Ferrous iron transport protein A from Burkholderiales is a small protein associated with bacterial iron uptake. The site bound by this antibody Fv spans the target's N-terminal stretch, two short helical segments and neighboring loops and strands.

Target sequence: MRPEVSVPVTLDDALLRQPLQVDGIDVTGAPPEWATWLSDIGFVPGERVMLLHRAAMGGDPLVARIGLSTFALRRAEAACIQVSVPAGA

Starting Fv: VH: QVHLVQSGSELKKPGASVKVSCKASGYTSLVPSIKWVRQAPGQGLEWMGWIDTDNGEPAYAQGFTGRFVFSLDTSVDTAFLEISSLKTEDTGIYYCATKVNSYGSGSSGSGIQLSVWGRGTLVTVSS VL: QSVLTQPPSASGTPGQSVNISCSGSSSNIGLDFVYWYQQLPGTAPKLLIYRSAKRASGVPDRFSGSKSDTSASLAISGLRSEDEADYYCATDDSITNAGLFGGGTKLTVL

Backbone model:
């Protein structure tokens, strides 16, 4: 059974191929420049995001679609990206 | 709340085998993987590896690719650690642990963030 | 075989602050978050700090974590006798794709 919870999740914990939206960036515990970097490549509130791929051994990288673009991210970078299920999905 | 309930202490002779169980329970639990951590007497924590709870695929840390086997019985939400050809240096406490999350599955659960731990199973290997 | 190096012991008196260091490398702490575990005598480890600086649920705000480059630190302010425990840093290693624990620090509260 896969219960739904209302708390924010991060992109690194997302299910593959699940449509999500970005709620924000939280770089607590990460290099502060990641906030600007992730925003610059498209991870901004309201943008559509989807996790496409995980490495077979559970390591890096993850592959994510953000809007019309696709990026490889490390698990730590993806953990900074807060996501939720879009309204009306 | 997720709970991990481990089987009781084991006393074994060298050369025997042991199978430690780790049962997951809790109303809202979806555990993406079960991690195994060893602690020899008076020593620190040692990562052994993990098993994916969706597909049953194990991953073993360096040094644990031989006599150590992780498995699942999903019908009873239980993970197992089996150690064959026991040696006295296998004496220690064996913990199962996991990360609890809303959407997680196998691959995302491979990491070291372990928010839930079993109480540990003491395995003593003595002549 | 990767190493996260912690001092084997630390001590303080009630009310003091202590820091426990954790040194790693560019392939582990340099690339990934650091986690801290508390192990009280005779108990299983308990997650204290995740993502290098966030407190786990129920952890008092006198516990804090930080990370810089390839090192991390656990700070405990307002030290109490119940803080006497073993403390482990941990991270994921990008070369081995495995979890990695530090050797542990025994904190004594005098």
């Amino acid at each position: 059974m896969r219960p739904e919870v209302s708390v924010p999740v991060t992109l690194d914990d997302a299910l593959l191929r699940q449509p999500l939206q970005v709620d924000g960036i939280d770089v607590t515990g990460a290099p502060p420049e990641w906030a600007t970097w992730l925003s610059d490549i498209g991870f901004v509130p309201g943008e559509r995001v989807m996790l496409l791929h995980r490495a077979a051994m559970g390591g890096d990288p993850l592959v994510a679609r953000i809007g019309l673009s696709t990026f490889a991210l490390r698990r730590a970078e993806a953990a900074c990206i807060q996501v939720s299920v879009p309204a009306g999905a | 709340q997720v709970h991990l309930v481990q089987s009781g202490s084991e006393l074994k002779k060298p050369g025997a085998s042991v199978k430690v169980s780790c049962k997951a329970s809790g109303y809202t639990s979806l555990v993406p993987s079960i991690k195994w951590v060893r602690q020899a007497p008076g020593q620190g924590l040692e990562w052994m590896g993990w098993i994916d709870t969706d597909n049953g695929e194990p991953a073993y840390a360096q040094g644990f690719t031989g006599r150590f086997v992780f498995s699942l019985d999903t019908s009873v939400d239980t993970a197992f650690l089996e150690i064959s050809s026991l040696k006295t240096e296998d004496t220690g406490i064996y913990y199962c642990a996991t990360k609890v999350n809303s959407y997680g599955s196998g691959s995302s659960g491979s990491g070291i963030q372990l928010s839930v731990w079993g109480r540990g199973t003491l395995v003593t290997v003595s002549s | 075989q990767s190493v996260l190096t912690q001092p084997p012991s630390a001590s303080g008196t009630p009310g003091q602050s202590v820091n426990i260091s954790c040194s790693g490398s560019s392939s582990n702490i340099g690339l990934d978050f650091v986690y801290w575990y508390q192990q009280l005598p005779g108990t299983a480890p308990k997650l204290l700090i995740y993502r290098s600086a966030k407190r786990a649920s129920g952890v008092p705000d006198r516990f804090s974590g930080s990370k810089s480059d390839t090192s991390a630190s656990l700070a405990i302010s307002g030290l109490r006798s119940e803080d006497e425990a073993d403390y482990y840093c941990a991270t994921d290693d990008s070369i081995t794709n495995a979890g990695l624990f530090g050797g542990g620090t025994k904190l004594t509260v005098l």

All structures and binding outcomes here come from computation, not experiment. HC and LC mark heavy- and light-chain residues, numbered sequentially along each chain, and unmarked residues belong to the target. Each trial was built on and compared with the running best, initially the starting Fv.

Trial 1 made LC L31→Q/A53→T. The leucine lay against R74, and the alanine grazed T28 and G29. Predicted affinity decreased sharply. The complex could not be placed reliably, leaving the cause open.

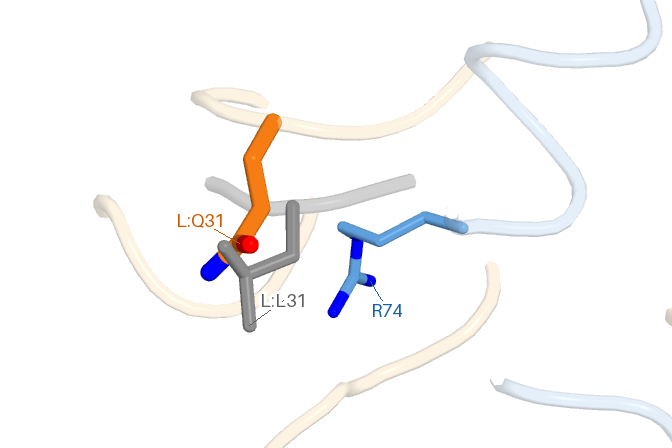
LC L31→Q beside R74, with the old side chain gray, the new one orange and target residues blue. Each close-up shows one of several predicted models, with close polar atoms joined by dashes; the text counts only contacts that most of the models share.

Trial 2, LC L31→I/S52→Q, changed the same leucine and a serine resting on G29. The predicted effect was strongly negative, again without a dependable pose. Isoleucine's branching or glutamine's length may have fitted poorly.

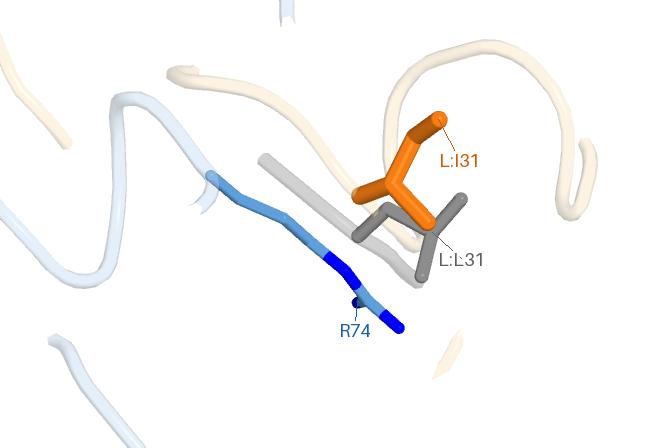
LC L31→I near R74.

In trial 3, HC Y103→F/S107→D replaced a tyrosine skimming V5, D13, L15, Q18 and V85, and a serine against R54. The modelled interface deteriorated. The phenylalanine only brushed E4 through V7 and V9, while the aspartate sat near D13, suggesting charge repulsion.

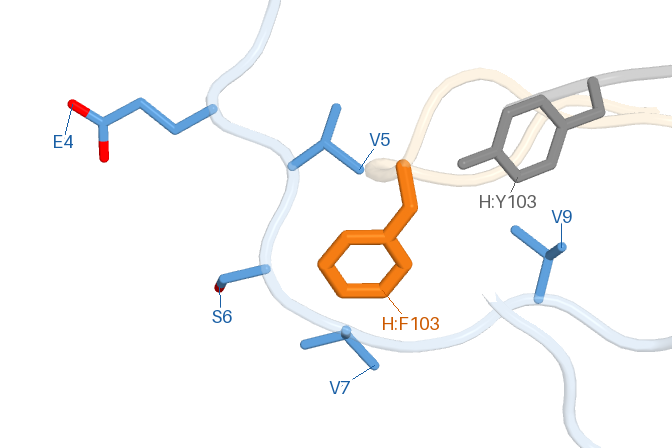
HC Y103→F with E4, V5, S6, V7 and V9, the old binder overlaid on the new pose.

Trial 4 made LC L31→F/F33→G, at the R74 contact and a ring nestled against G29, A30, A76 and A79. This was computed to be highly unfavorable. No trustworthy pose emerged, but glycine plausibly left that patch uncovered.

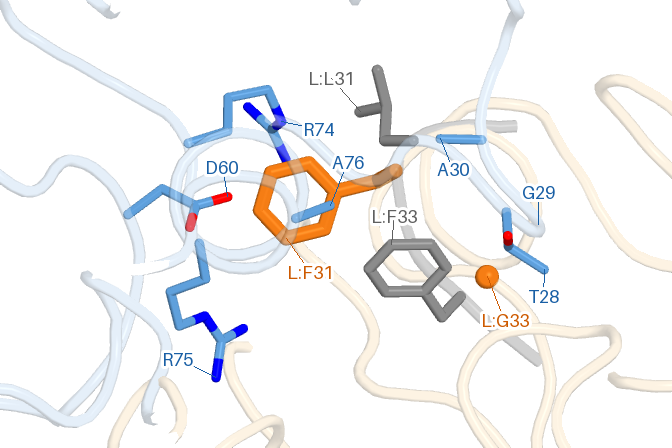
LC L31→F/F33→G overlaid on the earlier pose, with T28, G29, A30, D60 and R74 through A76.

Trial 5 combined HC S107→E and LC D92→S, whose original residues leaned on R54 and R75, respectively. Predicted affinity decreased. The glutamate formed a salt bridge with R75 but approached D12, and the new serine made no lasting contact. Repulsion and lost packing may have outweighed the bridge.

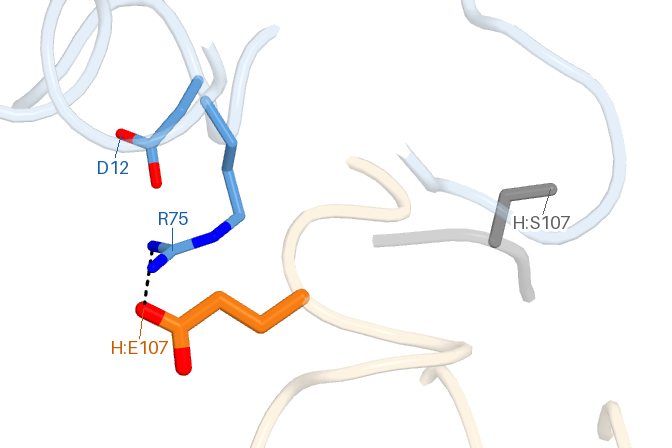
HC S107→E with D12 and R75, the old binder overlaid on the new pose.

Trial 6, HC S102→E/Y103→P, altered a serine lightly touching V7 and V9, along with the loosely seated tyrosine. The pair was predicted to diminish binding greatly, and its pose was uncertain. A charge beside valines or a proline-constrained backbone could have been responsible.

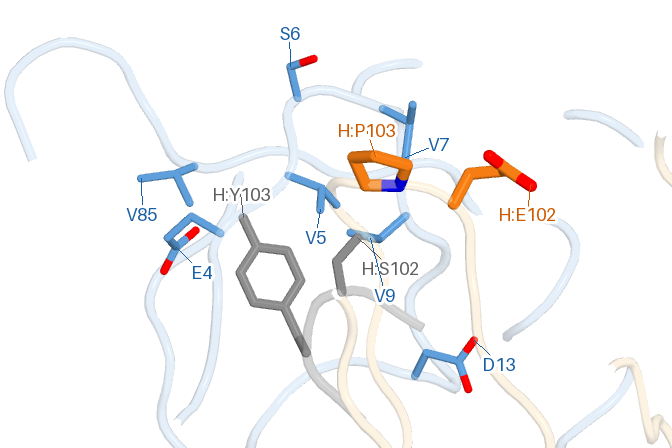
HC S102→E/Y103→P overlaid on the earlier pose, with E4 through V7, V9, D13 and V85.

In trial 7, HC L30→I/K99→Y exchanged a leucine grazing R2 and a lysine salt-bridged to D13. The predicted effect was severely negative. No pose was dependable, though tyrosine could not have preserved the charge pairing.

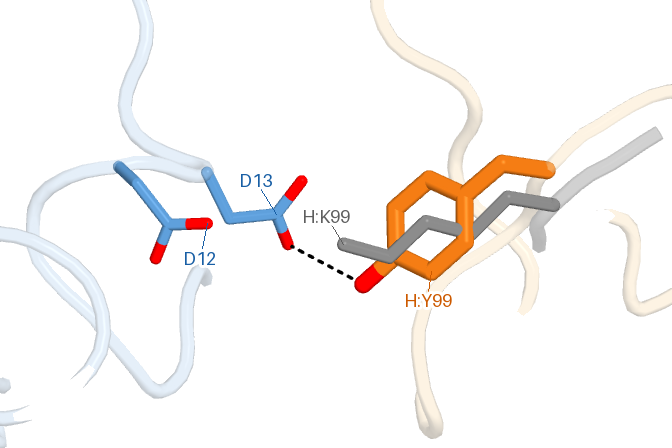
HC K99→Y near D12 and D13.

Trial 8 made HC S102→P/Y103→L, at two residues with only glancing contacts around V7, V9, D13 and Q18. The modelled interface improved, and this became the running best. Proline settled against V9, and leucine against V9, D13, Q18 and L20, suggesting a closer nonpolar fit. Elsewhere, HC S110 gained a hydrogen bond to R75, while LC D92 left that arginine.

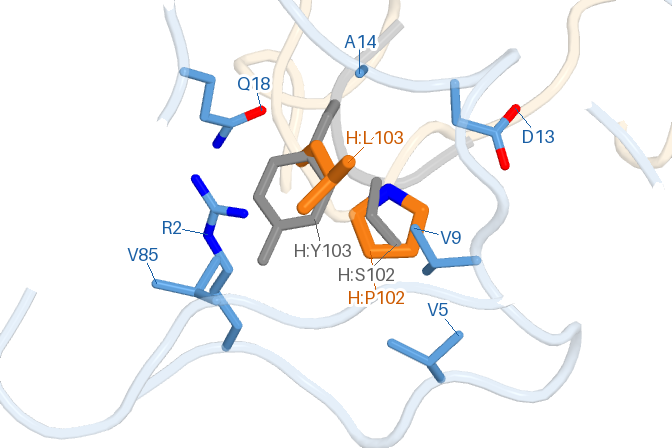
HC S102→P/Y103→L with R2, V5, V9, D13, A14, Q18 and V85.

Trial 9 was HC A59→G/S107→Y. The alanine brushed M57, and the serine now skimmed D13 through L15. Predicted affinity was essentially unchanged, so the running best stood. Tyrosine lay against M57 and G58 and hydrogen-bonded to the M57 backbone, but losses elsewhere, including the HC L103 contact with Q18, may have offset this.

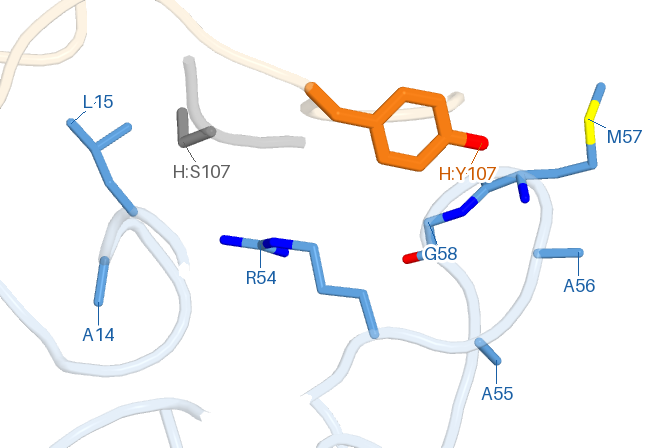
HC S107→Y with A14, L15 and R54 through G58.

Trial 10, HC S110→Y/Q113→F, replaced a serine hydrogen-bonded to R75 and the G58 backbone, and a glutamine just reaching V7. The pair was computed to be neutral and was not kept. Tyrosine covered G58, G59 and R75, apparently trading hydrogen bonds for packing, while phenylalanine found no steady partner.

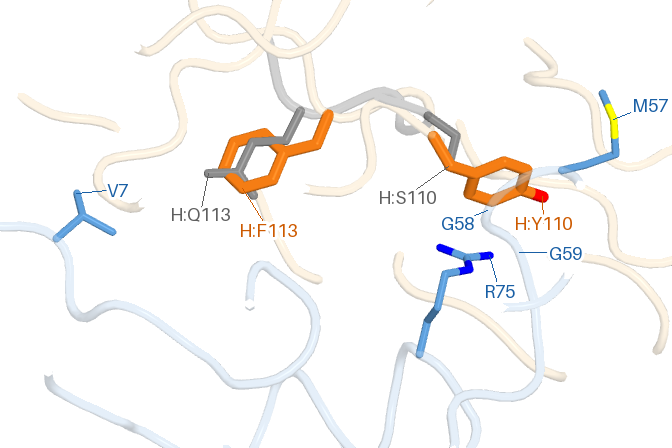
HC S110→Y/Q113→F with V7, M57, G58, G59 and R75.

Trial 11 paired HC G104→Y, at a glycine grazing L15, with LC F33→L, at the ring covering G29, A30, A76 and A79. Predicted affinity decreased steeply, with no reliable pose. Leucine may have filled the patch poorly, or tyrosine may have crowded the heavy-chain loop.

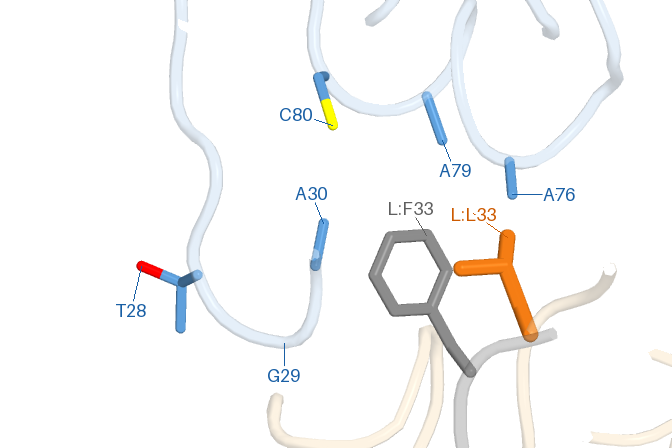
LC F33→L with T28, G29, A30, A76, A79 and C80.

Trial 12 introduced HC G111→T and LC D92→L. The glycine brushed R75, and the aspartate no longer had a steady contact. The pair was predicted to boost binding and became the running best. Threonine made no lasting contact, but leucine lay against R75, which also gained a salt bridge from LC D32 and a hydrogen bond from LC N97 while losing its bond to HC S110. This mixed nonpolar and polar setting probably suited arginine's long stem and charged tip.

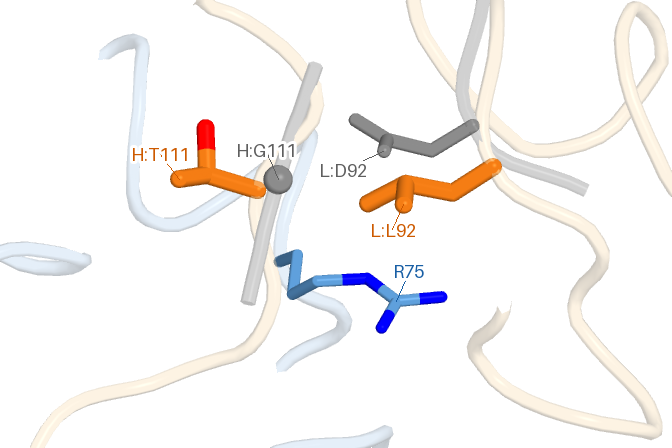
HC G111→T and LC D92→L around R75.

In trial 13, LC K54→E/T96→V changed a lysine that salt-bridged D26 and rested on T28, and a threonine skimming M57. The result was computed to be very unfavorable. The pose was unresolved, but an acid facing D26 was a likely liability.

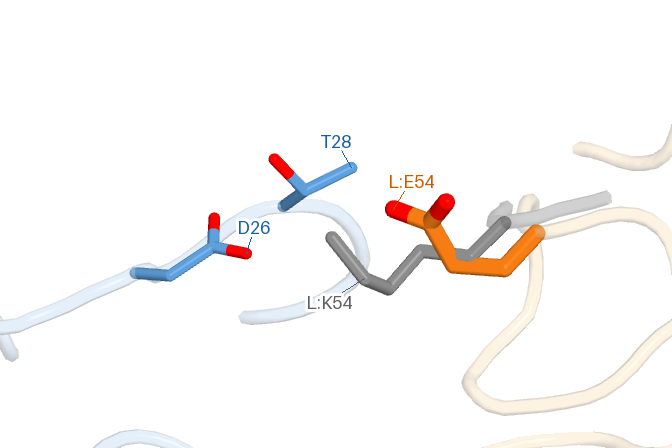
LC K54→E near D26 and T28.

Trial 14 made HC A59→S and LC S94→N, at residues lightly touching M57 and R75, respectively. The predicted effect was negligible, and neither was retained. Both stayed peripheral, serine by M57 and asparagine by D60 and R75, which may explain the tolerance.

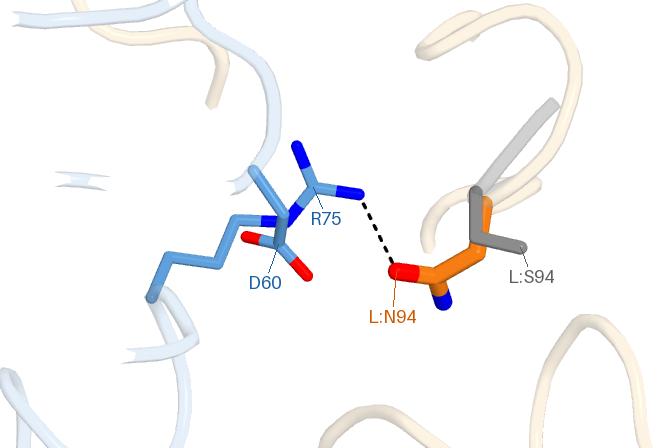
LC S94→N with D60 and R75.

Trial 15, HC Y27→S/L103→P, removed a tyrosine lying against R2 and the leucine seated on V9, Q18 and L20. The modelled interface deteriorated badly. Neither replacement held a contact, and HC N101 lost its hydrogen bond to the D13 backbone. Proline may have both removed packing and distorted the loop.

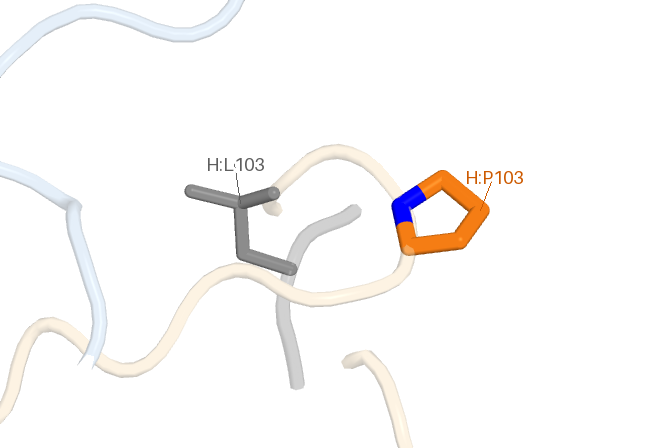
HC L103→P, the old binder overlaid on the new pose, with no target residue near enough to draw.

Trial 16 was LC L31→D/D32→S. The leucine now only grazed R74 and A76, while its neighbor salt-bridged R75. Predicted affinity decreased greatly. The new aspartate paired with R74, but the serine made no steady contact and LC L92 left R75, so the new bridge apparently could not compensate.

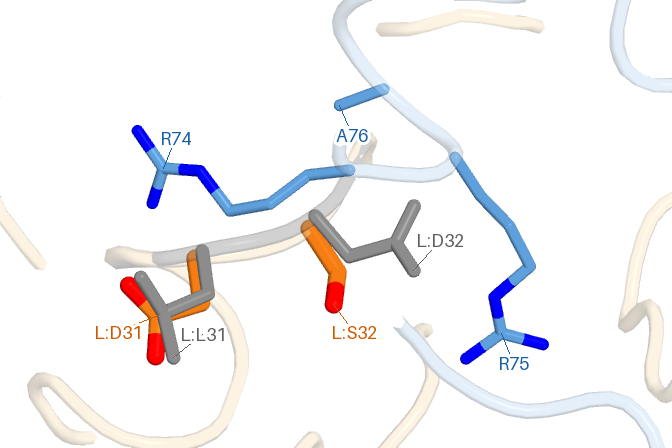
LC L31→D/D32→S with R74, R75 and A76.

Trial 17, LC L31→D/A53→N, changed that leucine and the alanine brushing T28 and G29. The predicted effect was strongly negative. Aspartate again bridged to R74 and asparagine stayed marginal, but contacts from HC L103 to Q18, LC F33 to A79 and LC Y50 to V7 disappeared, hinting at a shifted fit.

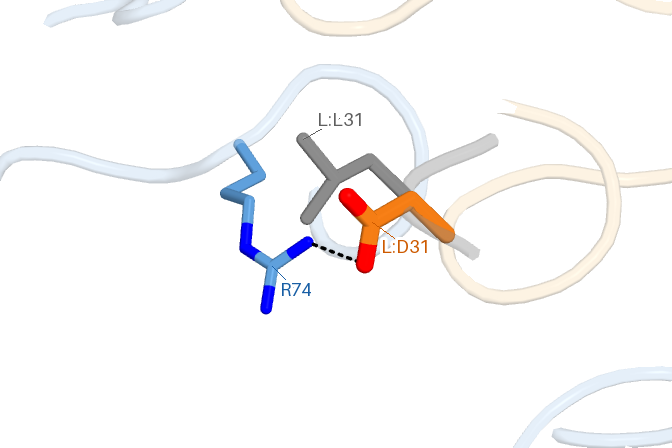
LC L31→D beside R74.

Trial 18 combined HC L103→I, at the V9, Q18 and L20 contact, with LC L31→S, at the light touch on R74 and A76. The pair was predicted to diminish binding substantially. Isoleucine met V9 and A14 but missed Q18 and L20, perhaps because it branches nearer the backbone. Serine remained peripheral, and the salt bridge from LC D32 to R75 was lost.

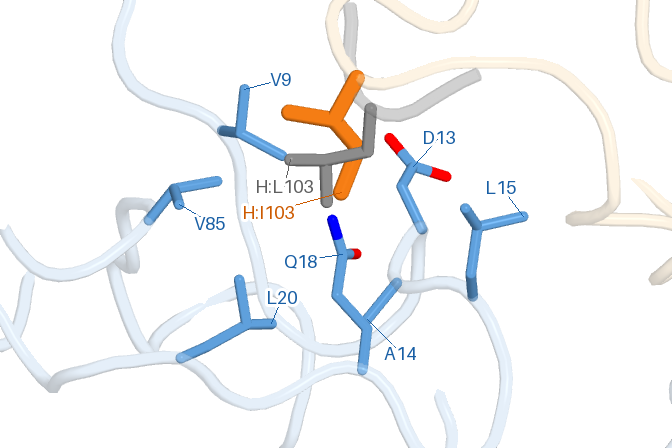
HC L103→I with V9, D13, A14, L15, Q18, L20 and V85.

The best design overall came from trial 12, carrying HC S102→P/Y103→L/G111→T and LC D92→L. Its interface was modelled with confidence, and its predicted binding was far better than at the start.

Final Fv: VH: QVHLVQSGSELKKPGASVKVSCKASGYTSLVPSIKWVRQAPGQGLEWMGWIDTDNGEPAYAQGFTGRFVFSLDTSVDTAFLEISSLKTEDTGIYYCATKVNPLGSGSSGSTIQLSVWGRGTLVTVSS VL: QSVLTQPPSASGTPGQSVNISCSGSSSNIGLDFVYWYQQLPGTAPKLLIYRSAKRASGVPDRFSGSKSDTSASLAISGLRSEDEADYYCATLDSITNAGLFGGGTKLTVL

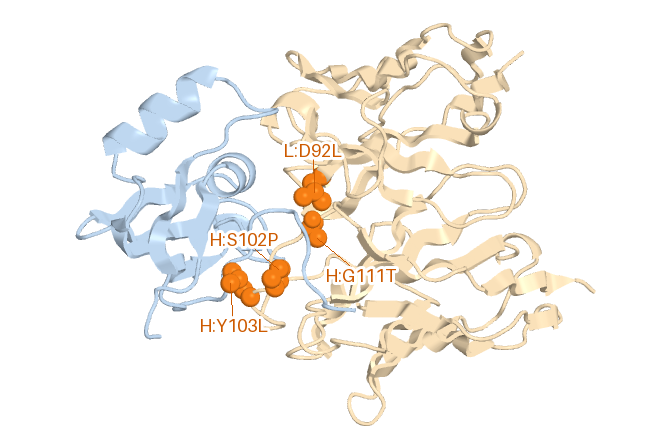
The final complex, with the target pale blue, the binder pale orange and the mutated side chains as orange spheres.

Because mutations came in pairs, preferences at single positions remain inferences. The predictions favor compact nonpolar side chains at HC 102 and 103, with proline against V9 and leucine reaching Q18 and L20. They favor an aromatic ring at LC 33 over G29, A30, A76 and A79, and an R75 held by LC L92, LC D32 and LC N97. Lysines at HC 99 and LC 54 complement D13 and D26, while HC Y27 against R2 and LC Y50 against V7 add aromatic packing.

The predictions argue against acids at HC 107 or LC 54, proline at HC 103 and smaller residues at LC 33. They also favor keeping LC L31: its light final contacts do not explain why, but every variant replacing it fared far worse, even with a new salt bridge to R74.